# Tuning an antibody against a Hymenobacter S1 motif protein

Our target was an S1 motif domain-containing protein from Hymenobacter: MTTQLAREQLAQAYPCGTNVSGTVTITPQFGVFVQLDGFPDDVLALLEIVHIPNLNYQHYPNDFPIGARIEATVLGWTENSGQVRLTQLNHQNQLLVE

Our starting antibody Fv, numbered sequentially along each chain: VH: QVQLTESGPGLVAPSQSLSITCTVSGFTLTRSLDHWVRQPPGKGLEWLVVIFYDGYKYYNSALKSRLSISKDNSKSQVFLKMNSLQTDDTAMYYCARGWDFEYWGQGTTLTVSS VL: DIELTQSPATLSVTPGDSVSLSCRASQSVYPILHWYQQKSHESPRLLIKYASTRESGIPSRFSGSGSGTDFTLSINSVETEDFGMYFCQQGFSPPLTFGGGTKLEIK

Folding the sequences together gives this model.
Amino acid sequence: MTTQLAREQLAQAYPCGTNVSGTVTITPQFGVFVQLDGFPDDVLALLEIVHIPNLNYQHYPNDFPIGARIEATVLGWTENSGQVRLTQLNHQNQLLVE
Amino acid sequence: QVQLTESGPGLVAPSQSLSITCTVSGFTLTRSLDHWVRQPPGKGLEWLVVIFYDGYKYYNSALKSRLSISKDNSKSQVFLKMNSLQTDDTAMYYCARGWDFEYWGQGTTLTVSS
Amino acid sequence: DIELTQSPATLSVTPGDSVSLSCRASQSVYPILHWYQQKSHESPRLLIKYASTRESGIPSRFSGSGSGTDFTLSINSVETEDFGMYFCQQGFSPPLTFGGGTKLEIK
């Protein structure tokens, strides 16, 4: 199990805006879990389908077979650095601010 | 701090329609999805529907014929309508945000009674 | 629909006891299984997300584990504030479903 300290160190090294790569591990209906390169196996990274540009939801997950390589940007870390949230949206696709 | 607040009619007669609103405040830069979940008094939780930021919807098939969800992103509001209400639709209705239901509202009570 | 079966339905304990609550899914949902606490007249409170990750502010006496279809919420040394309802929930596939709950009550 990755310690809380090690998770906090990862979050400091990989803040919002950092580009990362990884491998698709599981594709639940609402998002893609990714094993990020160089991350411990128990640090979950999630790319939600609303963060995939131009995704055909009815075809999902066909474009994300298990084992596929993906690139994404760190959107943030959940509290206590438990999980990484990813995005494939860029500034031109802008995330909304409320 | 993200907050969700439900508002609705409280008491509705059978065969009428429910309209309830979830208002989300304190949101920062992100796209997300919002759910409606209900809980009859003294019973468990039943998921009703999800709507994505871009309007994609997925309904609980058991209730799909009676449910309608929509949203207004400019007002940070999500709307639920349920038709043909019966007394067993009496419940607390919650909105929740995020894949993992990270944020919940306090709920709004609906009583369906003559 | 993915059915979640929680057991036991009721668990009567004395403060200080250690307990385990079970949630079994009708098909694999790992790791997308979450645990909630709900006290009377309150909204559900997320305790454990993704089978084993504690939510911020949740005491370390709470822990989650599981694989495939079998999941456990453990509470080491129950405190008086822990009494209430506990629900599991799967987020793998719609319709999203909740277990029927386990009531944790004082003996």

Every structure and binding change we'll discuss came from a computational model, and none was measured.

## Trial 1: heavy Thr28Ile

Versus the baseline, meaning the best design so far, heavy Thr28Ile was predicted to be an equally good binder. In CDR-H1, threonine and isoleucine alike only grazed target Leu96 and Val97, so the extra hydrophobic surface probably had little to bury against. We kept threonine.

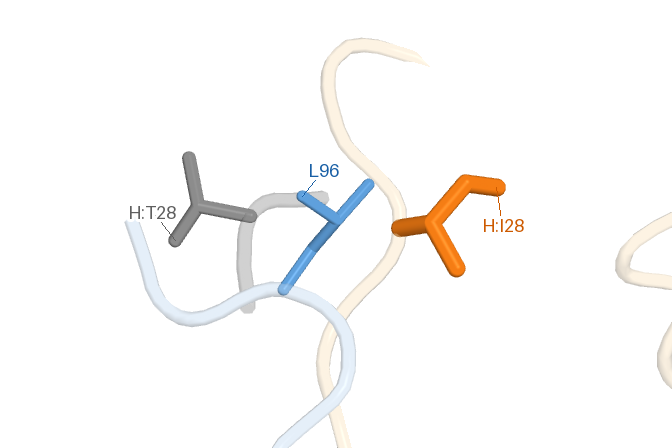
Heavy Thr28Ile near target Leu96, with the old binder overlaid on the new pose, old side chain gray, new orange and target blue. Throughout, dashed lines are the polar contacts of just the one model drawn; the description keeps to bonds found in a majority of the models.

## Trial 2: light Leu96Phe

Variant light Leu96Phe, modelled against the target, showed a large loss in affinity. The CDR-L3 leucine had rested against target Phe30; with phenylalanine, the antibody could not be placed reliably. Perhaps the rigid ring was too bulky, though we had no trustworthy contacts to check. Leucine stayed.

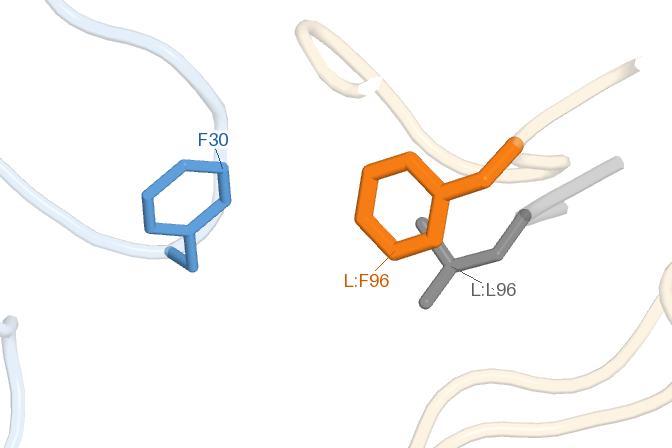
Light Leu96Phe beside target Phe30.

## Trial 3: light Leu96Ile

If tested, light Leu96Ile was expected to come out level with the baseline. Isoleucine lost leucine's steady contact with target Phe30 at no evident cost. That suggested phenylalanine's problem had been fit, more than a missing leucine contact. Again we kept leucine.

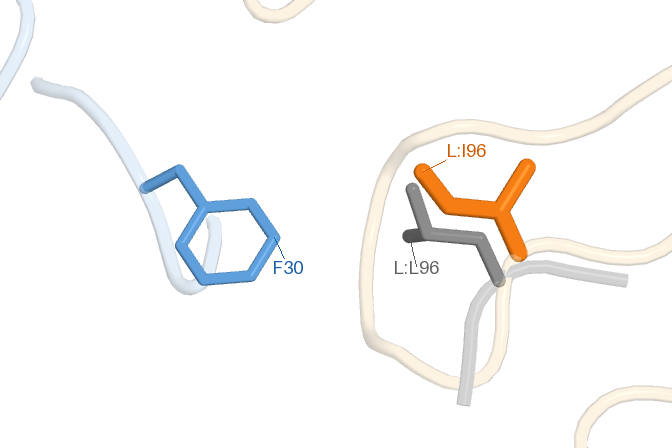
Light Leu96Ile beside target Phe30.

## Trial 4: heavy Trp99Thr/light Phe92Met

For heavy Trp99Thr/light Phe92Met, the computation gave tighter binding. In CDR-H3, tryptophan had covered target Pro28 and Phe30, whereas the small, polar threonine hydrogen-bonded to target Glu48. In CDR-L3, flexible methionine preserved the packing against target Ile26 and Pro28 and the backbone hydrogen bond with Gln29. The new polar contact may have helped, but we couldn't separate the mutations. Both entered the baseline.

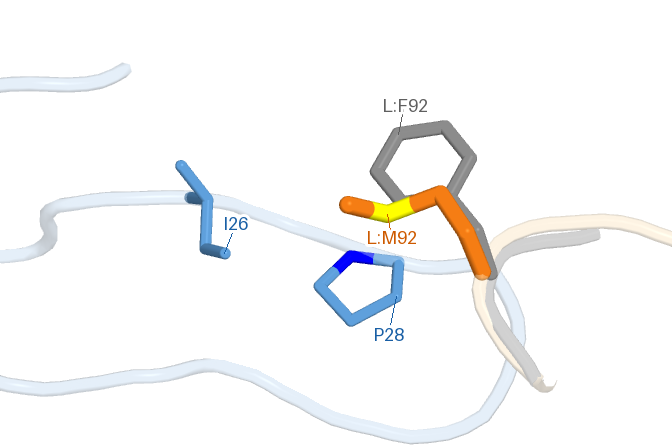
Light Phe92Met with target Ile26 and Pro28.

## Trial 5: light Pro31Ile/Pro94Leu

Versus the baseline, light Pro31Ile/Pro94Leu was predicted to be the stronger binder. Isoleucine in CDR-L1 still met target Phe33 and Leu44, while leucine in CDR-L3 retained target Gln29 but let go of Phe30.

The pose also moved. Heavy Arg31 gained a hydrogen bond to the target's Ile52 backbone, and heavy Leu33 reached target Phe30 and Ile49. Meanwhile, heavy Val50, Phe52 and Asp54 lost contacts with target Phe30, Val50 and Tyr57, respectively. Replacing rigid prolines may have let the antibody reseat. We carried both forward.

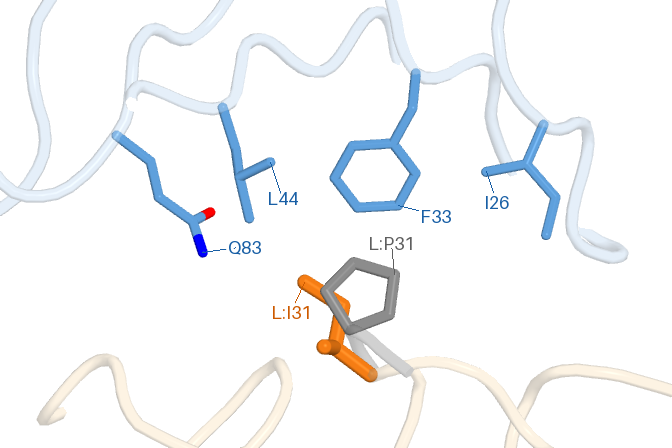
Light Pro31Ile among target Ile26, Phe33, Leu44 and Gln83.

## Trial 6: heavy Asp54Gly

Variant heavy Asp54Gly showed essentially no change in computed affinity. This CDR-H2 aspartate only brushed target Leu55, and glycine made no lasting contact. Changes elsewhere may have cancelled out: heavy Asp100 gained a salt bridge to target Arg85, while contacts with target Ile49, Val50 and Ile52 dropped away. The baseline stood.

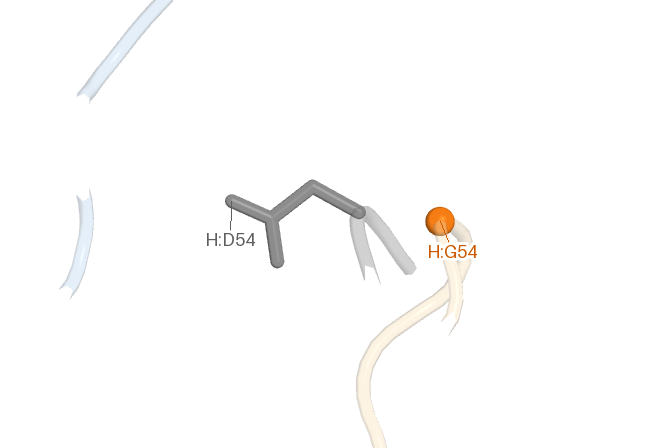
Heavy Asp54Gly, with the old binder overlaid on the new pose.

## Trial 7: heavy Thr28Ile

Back in a changed background, heavy Thr28Ile was expected to test level with the baseline. Threonine skimmed target Leu96, and isoleucine found no steady partner. Heavy Glu102 drew near the similarly charged target Glu48 without an evident penalty. Threonine stayed.

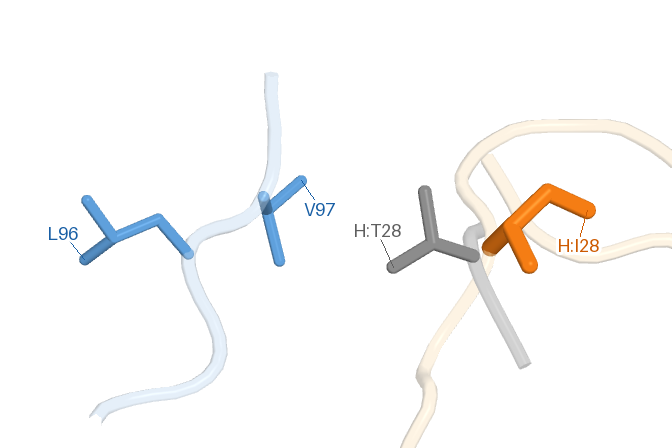
Heavy Thr28Ile near target Leu96 and Val97.

## Trial 8: light Thr53Ile

Light Thr53Ile was computed to bind more tightly. The CDR-L2 threonine had touched target Thr78 and hydrogen-bonded to Gln83. Isoleucine gave up that bond but lay against target Thr78, Gly82 and Gln83. Why might that pay? Even polar residues offer carbon surface, and burying it can outweigh a hydrogen bond that water could also supply. Isoleucine joined the baseline.

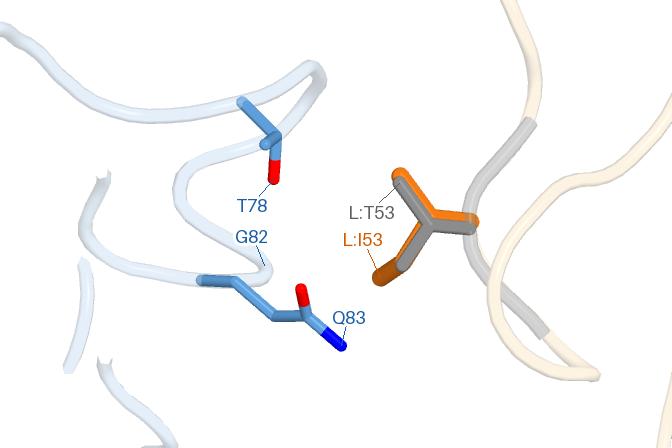
Light Thr53Ile with target Thr78, Gly82 and Gln83.

## Trial 9: light Ile32Val

Against that baseline, light Ile32Val was the stronger binder in the prediction. In CDR-L1, isoleucine had touched target Pro28 and Phe33; valine kept only Pro28. Heavy Asp54 also lost a hydrogen bond to the target's Tyr57 backbone. These losses didn't explain the gain, though trimming a carbon might have eased crowding. We carried valine forward.

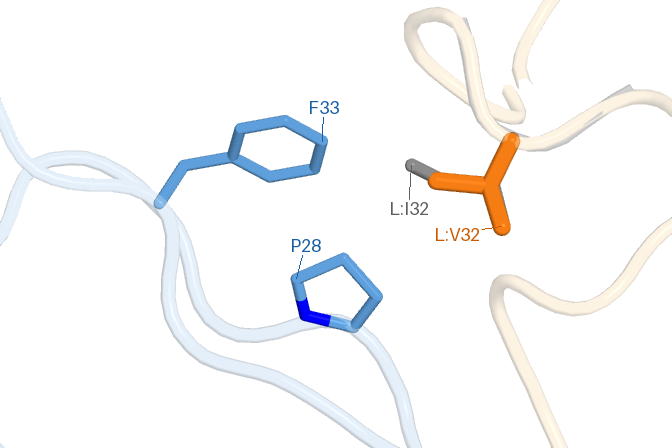
Light Ile32Val with target Pro28 and Phe33.

## Trial 10: heavy Thr30Trp

Modelled against the target, heavy Thr30Trp left affinity about the same. In CDR-H1, a backbone hydrogen bond with target Leu96 gave way to packing against that residue, and light Leu94 gained a backbone hydrogen bond to target Gln29. It looked like an even trade, and threonine remained.

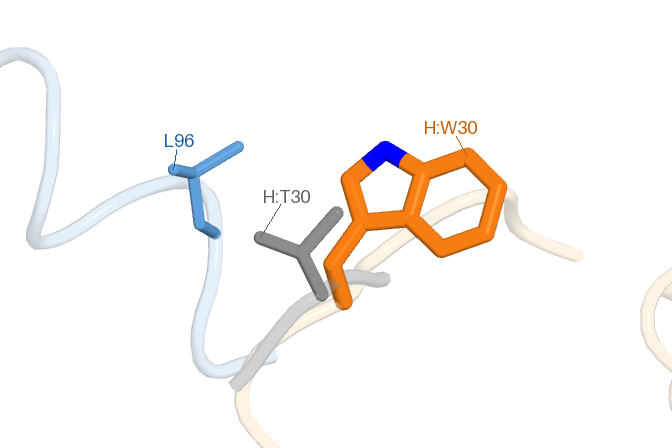
Heavy Thr30Trp beside target Leu96.

## Trial 11: heavy Arg31Ile/light Ser93Asn

In a test, heavy Arg31Ile/light Ser93Asn was expected to match the baseline. In CDR-H1, isoleucine lost arginine's hydrogen bonds to the target backbone at Val50 and Ile52, and its contact with Leu89. It held target Leu96 and Val97 and packed against Val50, while heavy Asp54 regained its bond to target Tyr57, perhaps compensating. Light position 93 hardly reached target Gln29 either way. Neither mutation was kept.

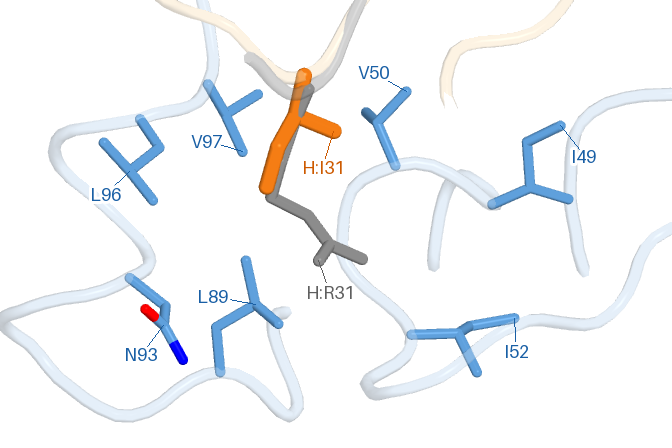
Heavy Arg31Ile among target residues including Val50, Ile52, Leu89, Leu96 and Val97.

## Trial 12: heavy Phe52Tyr/light Ser93Gly

The computation for heavy Phe52Tyr/light Ser93Gly gave much weaker binding. Tyrosine in CDR-H2 kept phenylalanine's partners, target Phe30, Ile49 and Tyr57, and glycine, like serine, just grazed target Gln29. But the pose shifted. Heavy Arg31 lost hydrogen bonds to target Ile52 and Leu96, and target Arg85 gained both a salt bridge with heavy Asp100 and a like-charged neighbour, light Lys49. A hydroxyl in a hydrophobic patch, a looser CDR-L3, or both could have been responsible. We dropped the pair.

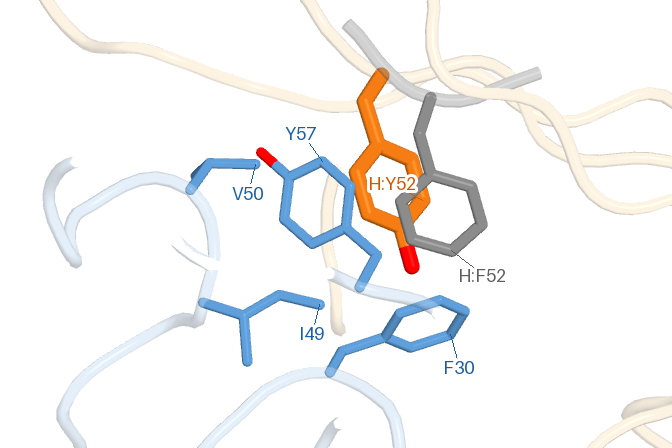
Heavy Phe52Tyr with target Phe30, Ile49, Val50 and Tyr57.

## Trial 13: heavy Arg97Asn/light Tyr30Ile

Versus the baseline, heavy Arg97Asn/light Tyr30Ile was predicted to be by far the weaker binder. The long, positive CDR-H3 arginine had lain against target Glu98; asparagine held no steady contact. In CDR-L1, tyrosine had spanned target Ile26 and Phe33, but isoleucine reached only Ile26. Other losses included light Arg54's salt bridge to target Glu79. Either shortened side chain could have mattered, and neither was kept.

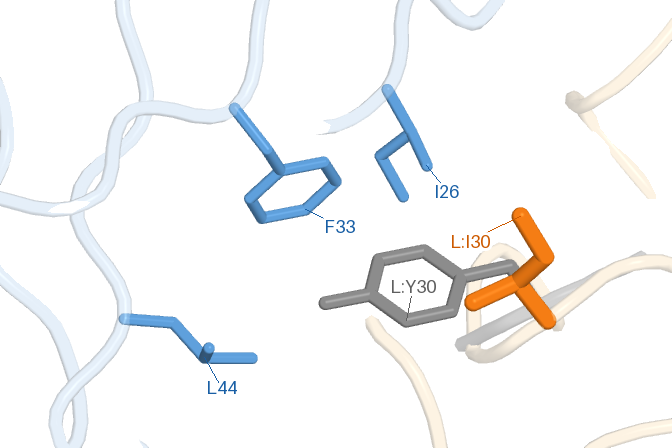
Light Tyr30Ile with target Ile26, Phe33 and Leu44.

## Trial 14: heavy Phe52Ile/Tyr56Trp

Variant heavy Phe52Ile/Tyr56Trp showed no real change in modelled affinity. Both CDR-H2 positions retained their partners: target Phe30, Ile49 and Tyr57 for isoleucine, and Tyr57 and Gln58 for tryptophan. Heavy Tyr53 and Asp54 gained contacts, while heavy His35 left target Phe30. In this pairing, heavy position 52 apparently needed no ring. The baseline stood.

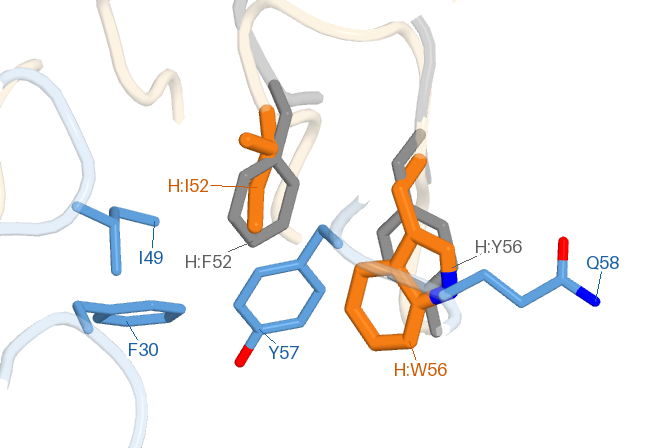
Heavy Phe52Ile/Tyr56Trp with target Phe30, Ile49, Tyr57 and Gln58.

## Trial 15: heavy Thr30Pro/light Ser93Ala

If tested, heavy Thr30Pro/light Ser93Ala was expected to draw level with the baseline. Proline, lacking a backbone amide hydrogen, exchanged the hydrogen bond with target Leu96 for packing. Alanine remained at the fringe of target Gln29. New backbone hydrogen bonds from neighbouring antibody residues to target Glu98 and Gln29 may have compensated. We kept neither.

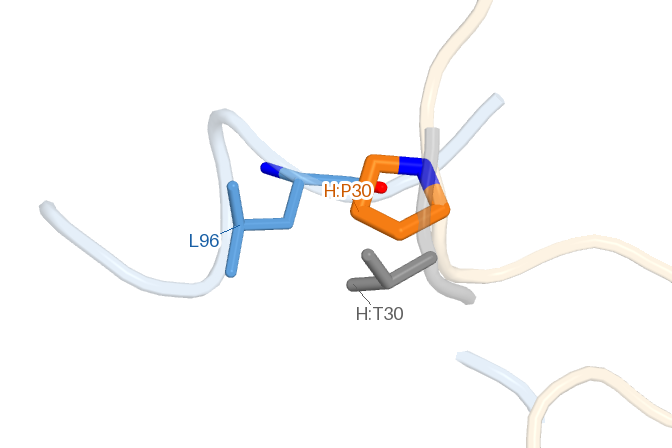
Heavy Thr30Pro beside target Leu96.

## Trial 16: heavy Tyr56Phe/light Ser93Asn

For heavy Tyr56Phe/light Ser93Asn, computed binding was essentially unaltered. Phenylalanine lay against target Tyr57 and Gln58 as tyrosine had, suggesting the hydroxyl was dispensable. Asparagine, like serine, scarcely met target Gln29. The baseline remained.

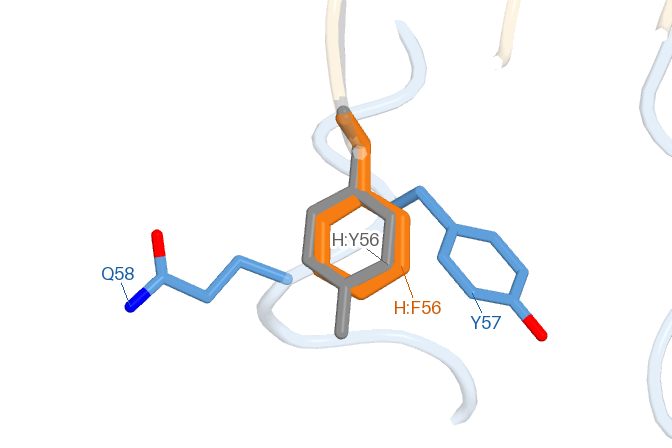
Heavy Tyr56Phe with target Tyr57 and Gln58.

## What this target wanted

Our best design carried heavy Trp99Thr and light Pro31Ile/Ile32Val/Thr53Ile/Phe92Met/Pro94Leu. It was predicted to bind far better than the start, with a confidently modelled interface.

Its sequence: VH: QVQLTESGPGLVAPSQSLSITCTVSGFTLTRSLDHWVRQPPGKGLEWLVVIFYDGYKYYNSALKSRLSISKDNSKSQVFLKMNSLQTDDTAMYYCARGTDFEYWGQGTTLTVSS VL: DIELTQSPATLSVTPGDSVSLSCRASQSVYIVLHWYQQKSHESPRLLIKYASIRESGIPSRFSGSGSGTDFTLSINSVETEDFGMYFCQQGMSLPLTFGGGTKLEIK

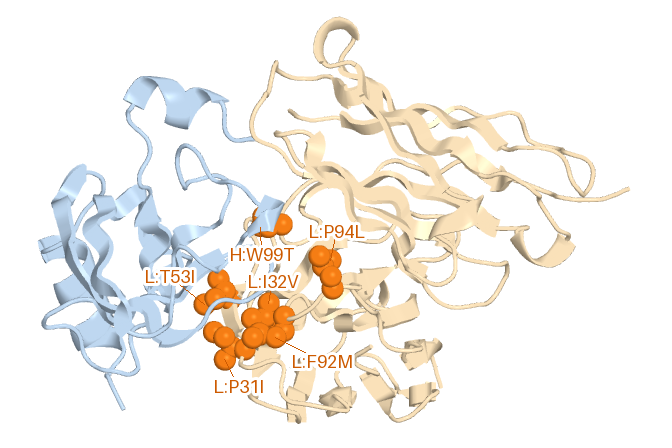
The final complex, with the target pale blue, the antibody pale orange and mutated side chains as orange spheres.

So what did the predictions favor? Chiefly, well-fitted hydrophobic side chains. Light Tyr30, Ile31, Val32 and Met92 covered target Ile26, Pro28, Phe33 and Leu44. Heavy Leu33, heavy Phe52 and light Leu96 surrounded target Phe30, and an aromatic at heavy 56 met target Tyr57. The clearest individual preferences were isoleucine at light 53 and the smaller valine at light 32.

Around that packing, the favored design placed heavy Thr99 at target Glu48, heavy Arg97 at target Glu98, light Arg54 at target Glu79, and heavy Arg31 along the target backbone. Heavy Thr99 and light Met92 were supported only as a pair, as were the two proline replacements.

The predictions argued against phenylalanine at light 96, and against the pairs heavy Phe52Tyr/light Ser93Gly and heavy Arg97Asn/light Tyr30Ile. The substitutions tried at heavy 28, 30 and 54 offered no predicted gain.